The target presented this binder with a mixed surface. Acidic D18, D41 and D42 sat close to basic R23, K27 and R43, a small nonpolar patch was formed by L20 and P21, and the edge of a strand around G37, M38 and G39 offered mostly backbone. A binder therefore had to match charges of both signs, satisfy exposed backbone polar groups and still cover the greasy patch. The target was an FeS cluster biogenesis domain-containing protein from Pseudomonadota, and the binder was an antibody Fv. Binder residues carry the prefix H: (heavy chain) or L: (light chain), target residues carry none, and numbering is sequential along each chain. Structures and binding outcomes alike were a prediction model's plausible guesses; nothing here was measured.

Target sequence: MFKITPEAAMQIKKNNTDNLPLRVAAKYEEDGSIHYGMGFDDRGLDEDITIKSEGIDIVIEASSIPILNDTTLDYAKLDGDDQSFIFINPKDPNYKAPTE

Starting binder, the first reference: VH: EVQLQQSGPELVQPGASVKISCKTSGYTYSLRYMHWVKQSHGKSLEWIGGINLKTDKTSYKQSFKDKATLTVDKSSSTAYMELNSLTSEDSAVYYCATYGGAYWGQGTLVTVSA VL: DILLTQSPAILSVSPGERVSFSCRASQSVSFMFHWFQQRINGSPRLLIEYADKLASGIPSRFSGSGSGTDFTLTINSVESEDIADYYCQQQFLNPRTFGSGTKLEIK

In silico complex, binder last:
Amino acid sequence: MFKITPEAAMQIKKNNTDNLPLRVAAKYEEDGSIHYGMGFDDRGLDEDITIKSEGIDIVIEASSIPILNDTTLDYAKLDGDDQSFIFINPKDPNYKAPTE
Amino acid sequence: EVQLQQSGPELVQPGASVKISCKTSGYTYSLRYMHWVKQSHGKSLEWIGGINLKTDKTSYKQSFKDKATLTVDKSSSTAYMELNSLTSEDSAVYYCATYGGAYWGQGTLVTVSA
Amino acid sequence: DILLTQSPAILSVSPGERVSFSCRASQSVSFMFHWFQQRINGSPRLLIEYADKLASGIPSRFSGSGSGTDFTLTINSVESEDIADYYCQQQFLNPRTFGSGTKLEIK
């Protein structure tokens, strides 16, 4: 199932001035890579799935569920860059397993 | 099937206040947020602010923070925008919109005359 | 504030032609990006939500593409009823912002 880390939840709460659910989505590009999206959701679509992770209400776009299953949203530095939101997805061909 | 019905046109004096209503009807179980948008004659759309329909939390564009006040009456399913200290620059059509912009009110013309 | 730059300001095309509207954001808005149509004397009408999803009741000749900063609205075969102003909007960060619009004219 999709989940988020405590670090991601903290950053989401800072950004959520409208107190709306977090919306997440993913789709395959033509080259087989995965494009991820996130934002704050003004509405619910009837087919969307709502879950709660780390105290955050999360709306998952229905078409994204097969892609986002077993995905974790984190907020971390990757390779020495500034902190950013990172989708950790074992099914992603560009996936790099996190170092413990 | 969601409909947004706004209050009718307003002709007002400079310095006055107006309160525009936006009543929702129809099938509304997914609505989370109400936007308010200004459109001056011949100009683009300008977001004024919005209100979370569940929590009453408000957000405003900085230029409207001292101009507009957004409220909601959940018992009547009616959102309100109050504009204060009106000047001729406030003459515009004002819209409410919800459901991510899928539903818009018909607009309320506010005319501030000398 | 996130600036949305629409180009061109006016598109003049013949019926049946394919037309594309461009909108560029000053920073990434992910997929929190929408397109609206506004006919003369009308309220805005949602065409495309979340960058590429066709809104309910909108003809299939309309489509959207893009993510991040560069977004395109396309009408595959323009009809006379498509005469309108077209606006892009982001709702990634407050204040939510609109582009200045592109007017579609039919020759």
């Amino acid at each position: 199932m999709f989940k988020i880390t405590p670090e991601a939840a903290m950053q989401i709460k800072k950004n959520n001035t409208d107190n709306l659910p977090l919306r997440v989505a993913a789709k395959y590009e033509e080259d087989g890579s995965i494009h991820y999206g996130m934002g704050f959701d003004d509405r619910g679509l009837d087919e969307d799935i709502t879950i709660k992770s780390e105290g955050i209400d999360i709306v998952i776009e229905a078409s994204s569920i097969p892609i986002l299953n077993d995905t974790t949203l984190d907020y971390a530095k990757l390779d020495g860059d500034d902190q950013s939101f990172i989708f950790i997805n074992p099914k992603d061909p560009n996936y790099k397993a996190p170092t413990e | 099937e969601v409909q947004l019905q706004q209050s009718g046109p307003e002709l007002v004096q400079p310095g006055a206040s107006v309160k525009i209503s936006c009543k929702t009807s129809g099938y509304t179980y997914s609505l989370r947020y109400m936007h308010w948008v200004k459109q001056s004659h011949g100009k683009s759309l300008e977001w004024i602010g919005g209100i979370n329909l569940k929590t009453d939390k408000t957000s405003y564009k900085q230029s409207f923070k001292d101009k507009a006040t957004l409220t909601v009456d959940k018992s009547s399913s009616t959102a309100y925008m109050e504009l204060n200290s009106l000047t001729s620059e406030d003459s515009a059509v004002y819209y409410c919109a919800t459901y991510g912009g899928a539903y818009w009110g018909q607009g309320t013309l506010v005319t501030v005359s000398a | 504030d996130i600036l949305l730059t629409q180009s061109p300001a006016i598109l003049s095309v013949s019926p049946g032609e394919r037309v594309s509207f461009s909108c560029r954001a000053s920073q990434s808005v992910s997929f929190m990006f929408h397109w609206f149509q506004q006919r003369i004397n009308g309220s805005p009408r949602l065409l495309i939500e979340y960058a590429d999803k066709l809104a309910s009741g909108i003809p299939s000749r309309f489509s959207g593409s893009g993510s991040g900063t560069d977004f395109t609205l396309t009408i595959n075969s323009v009809e006379s009823e498509d005469i309108a102003d077209y606006y892009c909007q982001q709702q990634f960060l407050n204040p939510r912002t609109f582009g200045s619009g592109t007017k579609l004219e039919i020759k």

## Variant 1: H:Y33 and H:S59

It was Y to D at position 33 of H:, with S to N at position 59, that was evaluated, and the resulting binder was predicted to be a much looser binder of the target than the reference. In the reference, H:Y33 in CDR-H1 hydrogen-bonded to D18 and packed against D18, L20 and D42, while H:S59 in CDR-H2 hydrogen-bonded to D18. Neither new side chain could be placed with confidence. Aspartate probably brought a negative charge towards two acidic residues, but the mutations were not separated. The reference was kept.

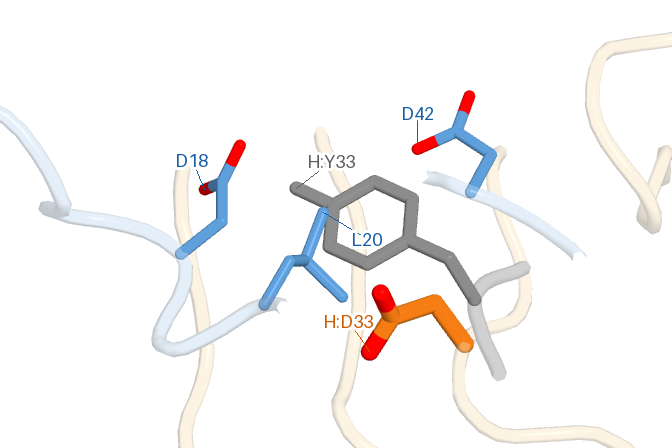
Y to D at position 33 of H:, laid onto the earlier design's pose, near D18, L20 and D42; old side chain gray, new one orange, target residues blue. In every panel, a dashed line is a polar contact in that particular model; the text goes by what most predictions agree on, which may be fewer bonds.

## Variant 2: H:R32, H:S59 and L:Y50

With R to G at position 32 of H:, S to V at position 59 of H: and Y to F at position 50 of L: all present, the binder's hold on the target was predicted to loosen greatly. H:R32 in CDR-H1 had formed a salt bridge with D41, hydrogen-bonded to the backbone of R43 and packed on P21, D42 and R43. L:Y50 in CDR-L2 had hydrogen-bonded to D41 and packed on R23. The new contacts were not resolved. Each mutation removed polar or charged groups that had faced the target, a likely but shared cause. The reference stood.

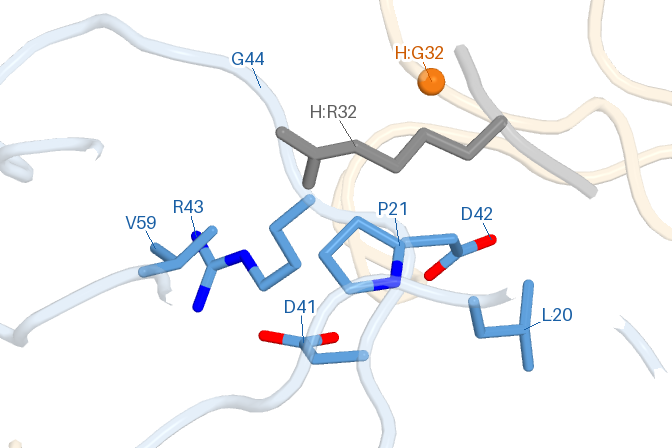
R to G at position 32 of H:, with L20, P21, D41, D42, R43 and G44 among the target residues drawn.

## Variant 3: H:S30 and H:S59

For binding to the target, S to P at position 30 of H: together with S to L at position 59 was predicted to be strongly harmful. H:S30, in CDR-H1, had only brushed R43 and G44, whereas H:S59 had its hydrogen bond to D18. Leucine's side chain cannot form such a bond, which may have contributed, though a proline in a loop could also have done damage. The model gave no reliable placement for either residue, and the reference was unchanged.

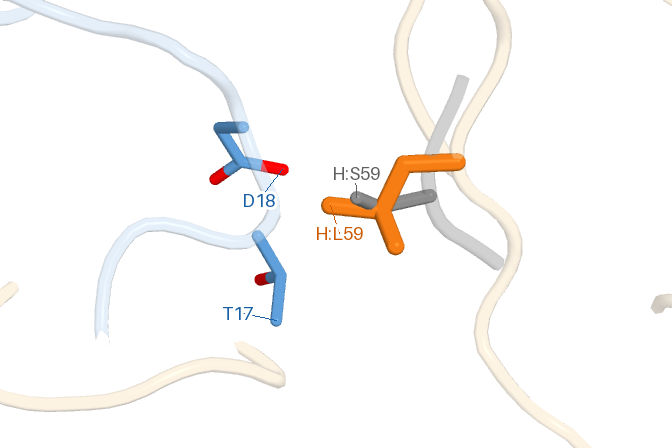
S to L at position 59 of H:, laid onto the earlier design's pose, near T17 and D18.

## Variant 4: H:R32 and L:R96

R to I at position 32 of H: combined with R to L at position 96 of L: was predicted to be unfavorable for binding, by a plain margin. H:R32 had its salt bridge with D41, and L:R96, in CDR-L3, had salt bridges with D18 and D42. Two positive charges facing an acidic cluster were thus exchanged for nonpolar side chains, the likeliest reason for the loss. Which arginine mattered more could not be told, and the new pose was uncertain. The reference was retained.

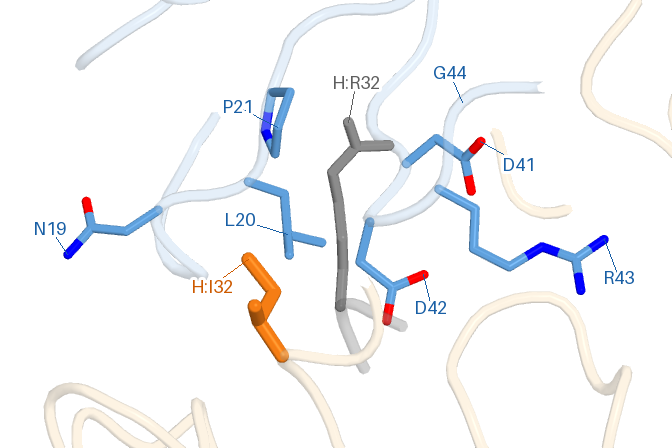
R to I at position 32 of H:, with L20, P21, D41, D42 and R43 among the target residues drawn.

## Variant 5: H:Y99 and L:M32

Note on Y to Q at position 99 of H: with M to Y at position 32 of L:: predicted binding went down sharply. H:Y99 in CDR-H3 had packed on R43, its backbone hydrogen-bonded to R43 and its side chain to the backbone of G44. L:M32 in CDR-L1 had packed on G39. One mutation removed an aromatic ring and the other added one. With no dependable pose for either new residue, the contacts did not show which change was at fault. The reference remained in place.

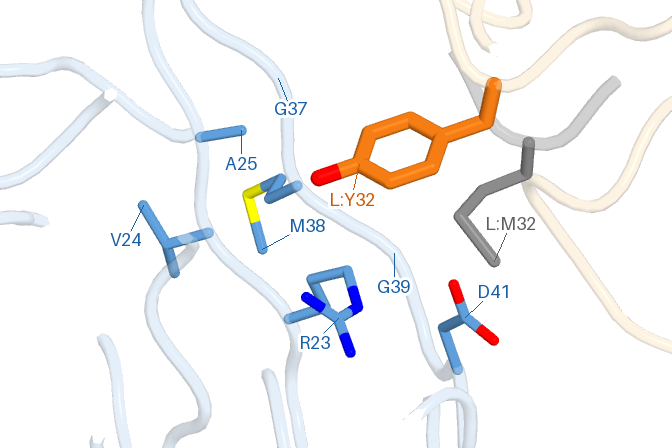
M to Y at position 32 of L:, with R23, A25, G37, M38, G39 and D41 among the target residues drawn.

## Variant 6: H:S59

From what the model said, S to K at position 59 of H: likely diminished binding, and by a large amount. This mutation was made alone, so the loss belonged to it. Lysine's positive charge might have been expected to suit D18, the hydrogen-bonding partner of H:S59, so charge does not explain the result. Size may: lysine is far longer than serine, and the space here could be tight. Its placement was not confident, and the reference was kept.

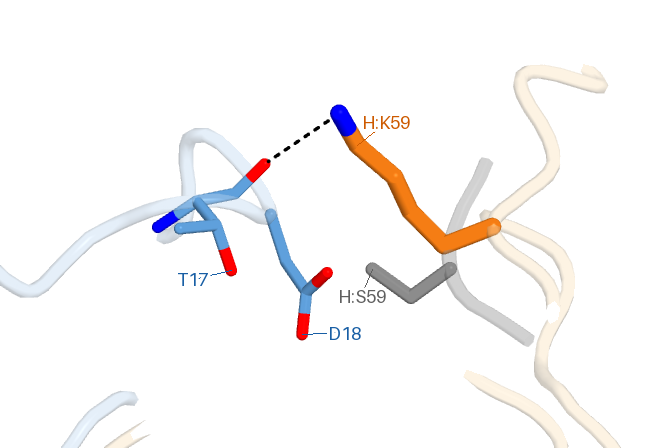
S to K at position 59 of H:, near T17 and D18.

## Variant 7: H:Y33

It was Y to M at position 33 of H:, again a single mutation, that was evaluated, and the resulting binder was predicted to be tighter than the reference. The hydrogen bond to D18 was lost, but methionine still packed on D18, L20 and D42. Nearby, H:R32 now packed on L20, and H:K57 in CDR-H2 hydrogen-bonded to the backbone of T17. An uncharged, nonpolar side chain probably suited the contact with L20 well enough to outweigh the lost hydroxyl. This variant became the reference, carrying H:M33 forward.

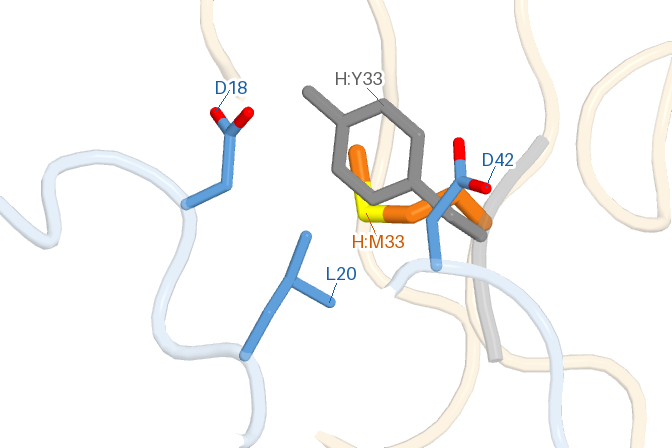
Y to M at position 33 of H:, near D18, L20 and D42.

## Variant 8: H:N52, H:T55 and H:Y99

With N to L at position 52, T to S at position 55 and Y to H at position 99, all on H:, the binder's hold on the target was predicted to loosen. H:N52 in CDR-H2 had hydrogen-bonded to the backbone of D18 and N19; leucine, unable to do so, merely grazed L20. H:T55 had touched N19 only lightly, and serine made no steady contact. H:H99 gave up firm packing on R43 for a glancing touch on D42 and R43, and H:R32 lost its packing on L20 and P21. The missing backbone hydrogen bonds were a plausible cause, not an isolated one. The reference stayed.

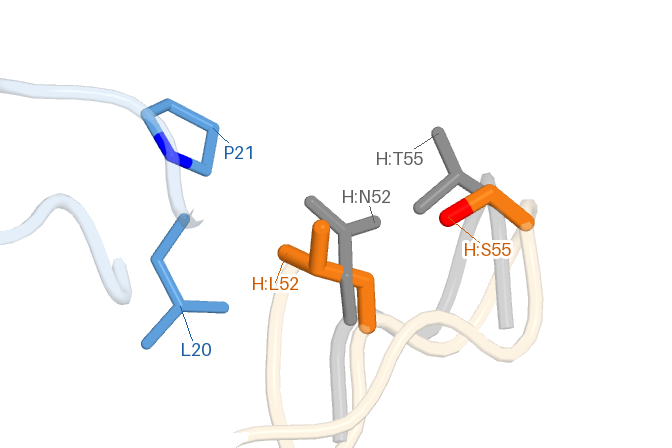
N to L at position 52 and T to S at position 55 of H:, with the old binder laid onto the new pose, near L20 and P21.

## Variant 9: H:G100, L:D52 and L:F92

For binding to the target, G to T at position 100 of H:, D to N at position 52 of L: and F to M at position 92 of L: were together predicted to be harmful. The backbone of H:G100 in CDR-H3 had hydrogen-bonded to D42, and threonine only skimmed that residue. L:D52 in CDR-L2 had formed a salt bridge with K27; neutral asparagine made no steady contact. L:F92, in CDR-L3, was peripheral before and after the change to methionine. L:F31 gained packing on K27, while H:K57 lost its bond to T17. Loss of the charge pair with K27 probably contributed. The reference was not replaced.

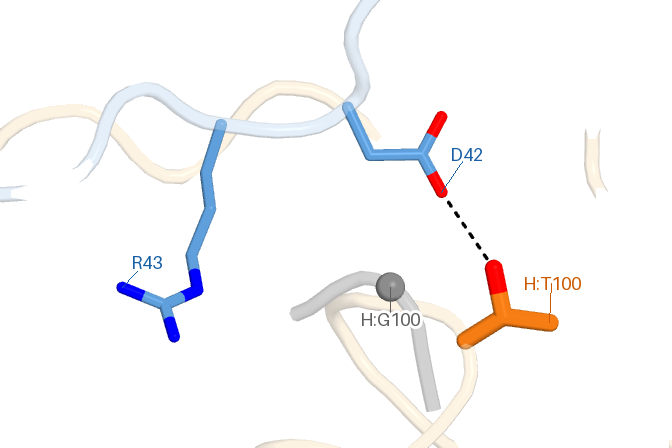
G to T at position 100 of H:, near D42 and R43.

## Variant 10: H:Y99

Y to F at position 99 of H: was predicted to be neutral for binding. The mutation removed only the tyrosine hydroxyl. In the current reference, H:Y99 packed on R43 without a listed hydrogen bond, so there was probably little for the hydroxyl to lose. Phenylalanine touched D42 and R43 more lightly, at no evident cost. With no gain to carry forward, the reference kept its tyrosine.

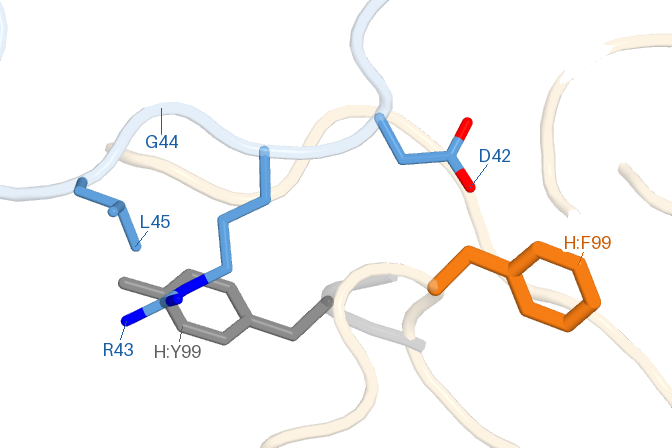
Y to F at position 99 of H:, near D42, R43, G44 and L45.

## Variant 11: H:R32, H:Y99 and L:S30

Note on R to S at position 32 of H:, Y to E at position 99 of H: and S to A at position 30 of L:: predicted binding went down a great deal. H:R32 had packed on L20, P21, D42 and R43, H:Y99 on R43, and L:S30 in CDR-L1 had hydrogen-bonded to the backbone of M38. The new residues were not confidently placed. Short serine probably covered less of the L20 and P21 patch than arginine had, but three simultaneous mutations left the blame undivided. The reference held.

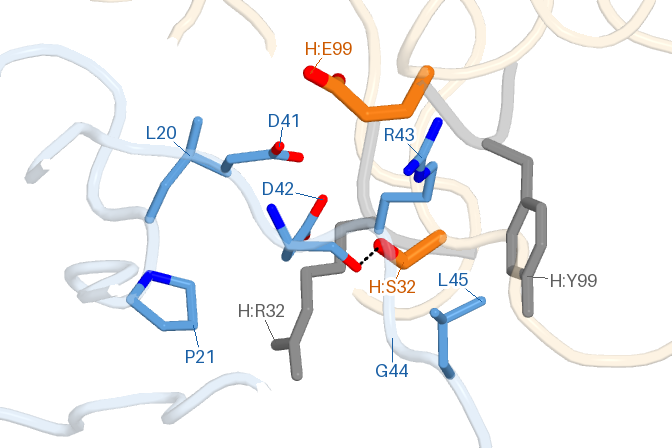
R to S at position 32 and Y to E at position 99 of H:, with L20, P21, D41, D42, R43 and G44 among the target residues drawn.

## Variant 12: H:Y99, L:F31 and L:Q91

From what the model said, Y to N at position 99 of H:, F to I at position 31 of L: and Q to R at position 91 of L: likely enhanced binding, and by a large amount. H:N99 kept the packing on R43 and added a side-chain hydrogen bond to the backbone of G44. L:I31 in CDR-L1 packed on R23 and G37, where phenylalanine had packed on V24, A25 and G37. L:R91 in CDR-L3 formed salt bridges with D41 and D42, which glutamine had hardly reached. L:Y50 also gained contacts with R23 and D41. The new positive charge beside two acids was a likely contributor, though the three mutations shared the credit. All three were carried forward in the new reference.

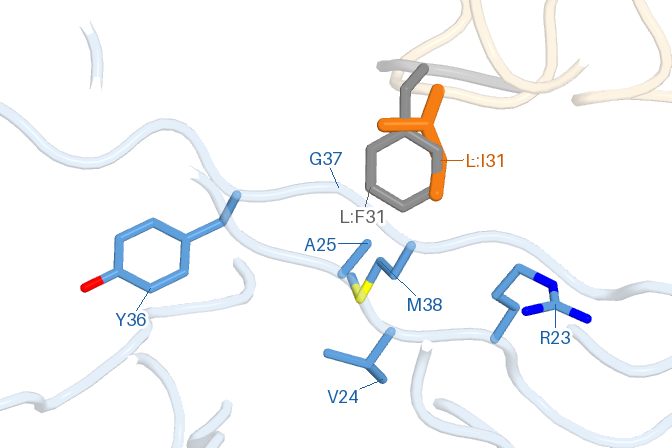
F to I at position 31 of L:, with R23, V24, A25, G37 and M38 among the target residues drawn.

## Variant 13: H:N99 and L:R91

It was N to Y at position 99 of H: with R to Q at position 91 of L:, restoring the earlier residues while leaving L:I31 in place, that was evaluated, and the resulting binder was predicted to be much looser than the reference. The hydrogen bond to G44 and the salt bridges with D41 and D42 disappeared. H:R32 regained a salt bridge with D41, and L:R96 formed one with D18, evidently without compensating. The preceding gain therefore seemed to depend on N99, R91 or both, rather than on L:I31 alone. The reference was unchanged.

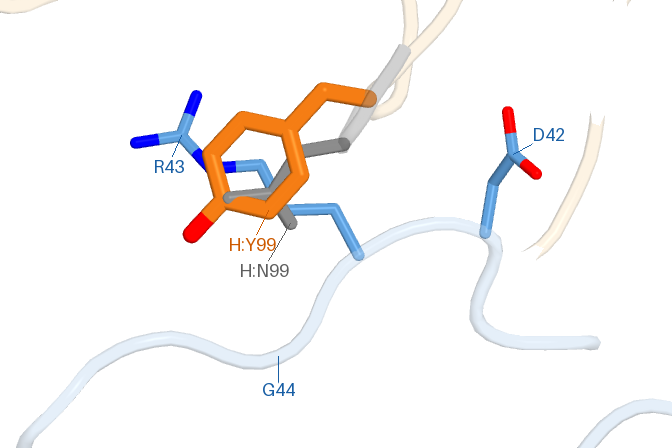
N to Y at position 99 of H:, near D42, R43 and G44.

## Variant 14: H:R32 and L:A51

With R to L at position 32 of H: and A to I at position 51 of L:, the binder's hold on the target was predicted to tighten. H:L32 lost arginine's hydrogen bonds to the backbone of D41 and R43 but still packed on L20, P21 and D42. L:A51 in CDR-L2 had no steady target contact, and neither did isoleucine. Leucine's nonpolar side chain may simply have suited L20 and P21 better, but the contacts did not fully explain the gain, and a share from L:I51 could not be excluded. Both mutations entered the new reference.

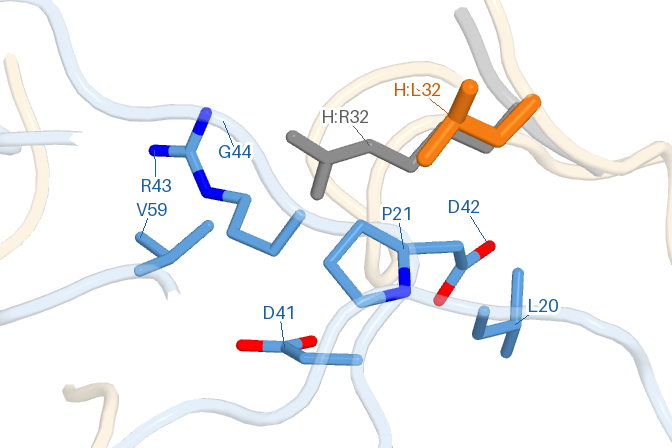
R to L at position 32 of H:, with L20, P21, D41, D42, R43 and G44 among the target residues drawn.

## Variant 15: L:M32 and L:Y50

For binding to the target, M to L at position 32 of L: with Y to N at position 50 was predicted to be severely harmful. L:L32 preserved the packing on G39 and D41. L:Y50, by contrast, had hydrogen-bonded to R23 and D41 and packed on R23, D41 and R43, whereas asparagine only brushed R23 and E61. The smaller side chain, lacking an aromatic ring, was the more likely source of the loss, although the pair was not separated. The reference was kept.

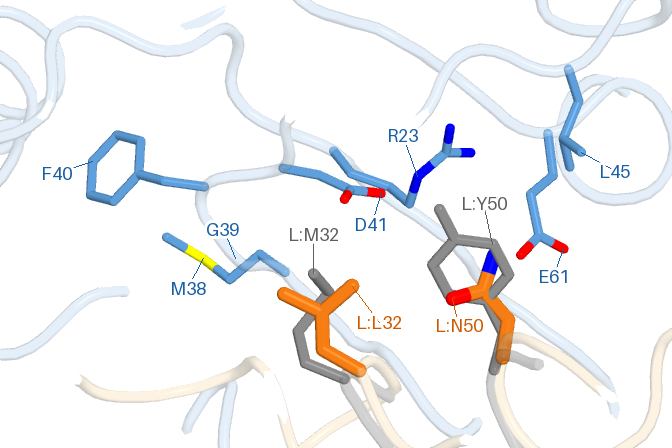
M to L at position 32 and Y to N at position 50 of L:, with R23, G39, D41 and E61 among the target residues drawn.

## Variant 16: L:R91

R to V at position 91 of L:, made alone, was predicted to be unfavorable for binding, by a plain margin. Uncharged valine could not form the salt bridges with D41 and D42 and only grazed F40, which probably accounts for the loss. H:N99 also lost its contacts with R43 and G44, so the effect seemed to spread beyond the mutated position. The reference again stood.

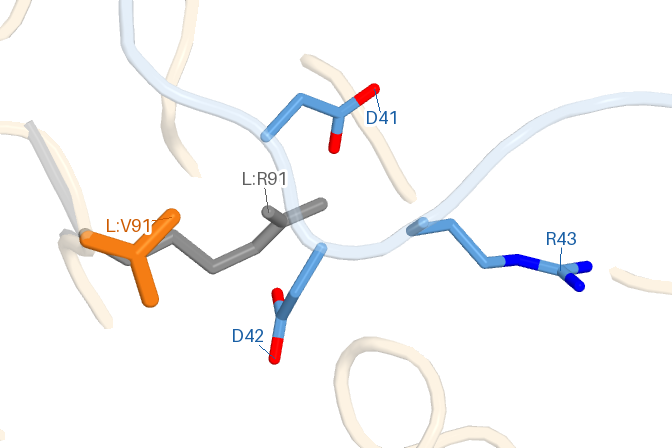
R to V at position 91 of L:, near D41, D42 and R43.

## The resulting binder

The best design was the reference set by variant 14, predicted to bind far better than the starting binder. It carried H:L32, H:M33, H:N99, L:I31, L:I51 and L:R91.

Final binder: VH: EVQLQQSGPELVQPGASVKISCKTSGYTYSLLMMHWVKQSHGKSLEWIGGINLKTDKTSYKQSFKDKATLTVDKSSSTAYMELNSLTSEDSAVYYCATNGGAYWGQGTLVTVSA VL: DILLTQSPAILSVSPGERVSFSCRASQSVSIMFHWFQQRINGSPRLLIEYIDKLASGIPSRFSGSGSGTDFTLTINSVESEDIADYYCQQRFLNPRTFGSGTKLEIK

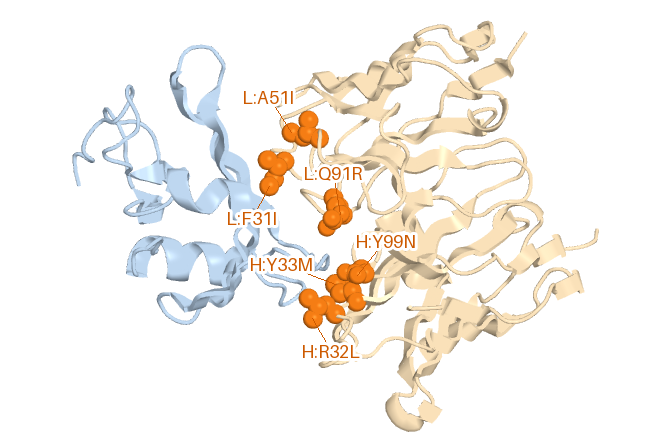
The whole final complex, target pale blue and binder pale orange, with the side chains that differ from the start as orange spheres.

## What this target wants from a binder

The predictions favored positive charge in CDR-L3 facing the acids. L:R91 opposite D41 and D42 had the clearest support, since valine alone weakened predicted binding; L:R96 was probably useful too, but was tested only alongside another change. In CDR-H1, a nonpolar side chain suited the region around L20: methionine at H:33 helped on its own, and leucine at H:32 helped in company with L:I51. Aspartate at H:33, and glycine or serine at H:32, appeared only in losing combinations.

H:S59 was best left as a small serine beside D18. Lysine failed there alone, and asparagine, valine and leucine failed in combinations. At H:99, asparagine reaching the backbone of G44 belonged to the strongest combination, while tyrosine and phenylalanine were interchangeable in an earlier background. L:Y50 looked worth keeping for R23, D41 and R43, as did H:N52 for the loop backbone at D18 and L:D52 for K27, though none of these was tested alone. The changes to avoid were added negative charge near D18 and D42, bulk at H:59, and the loss of polar or charged partners already in place.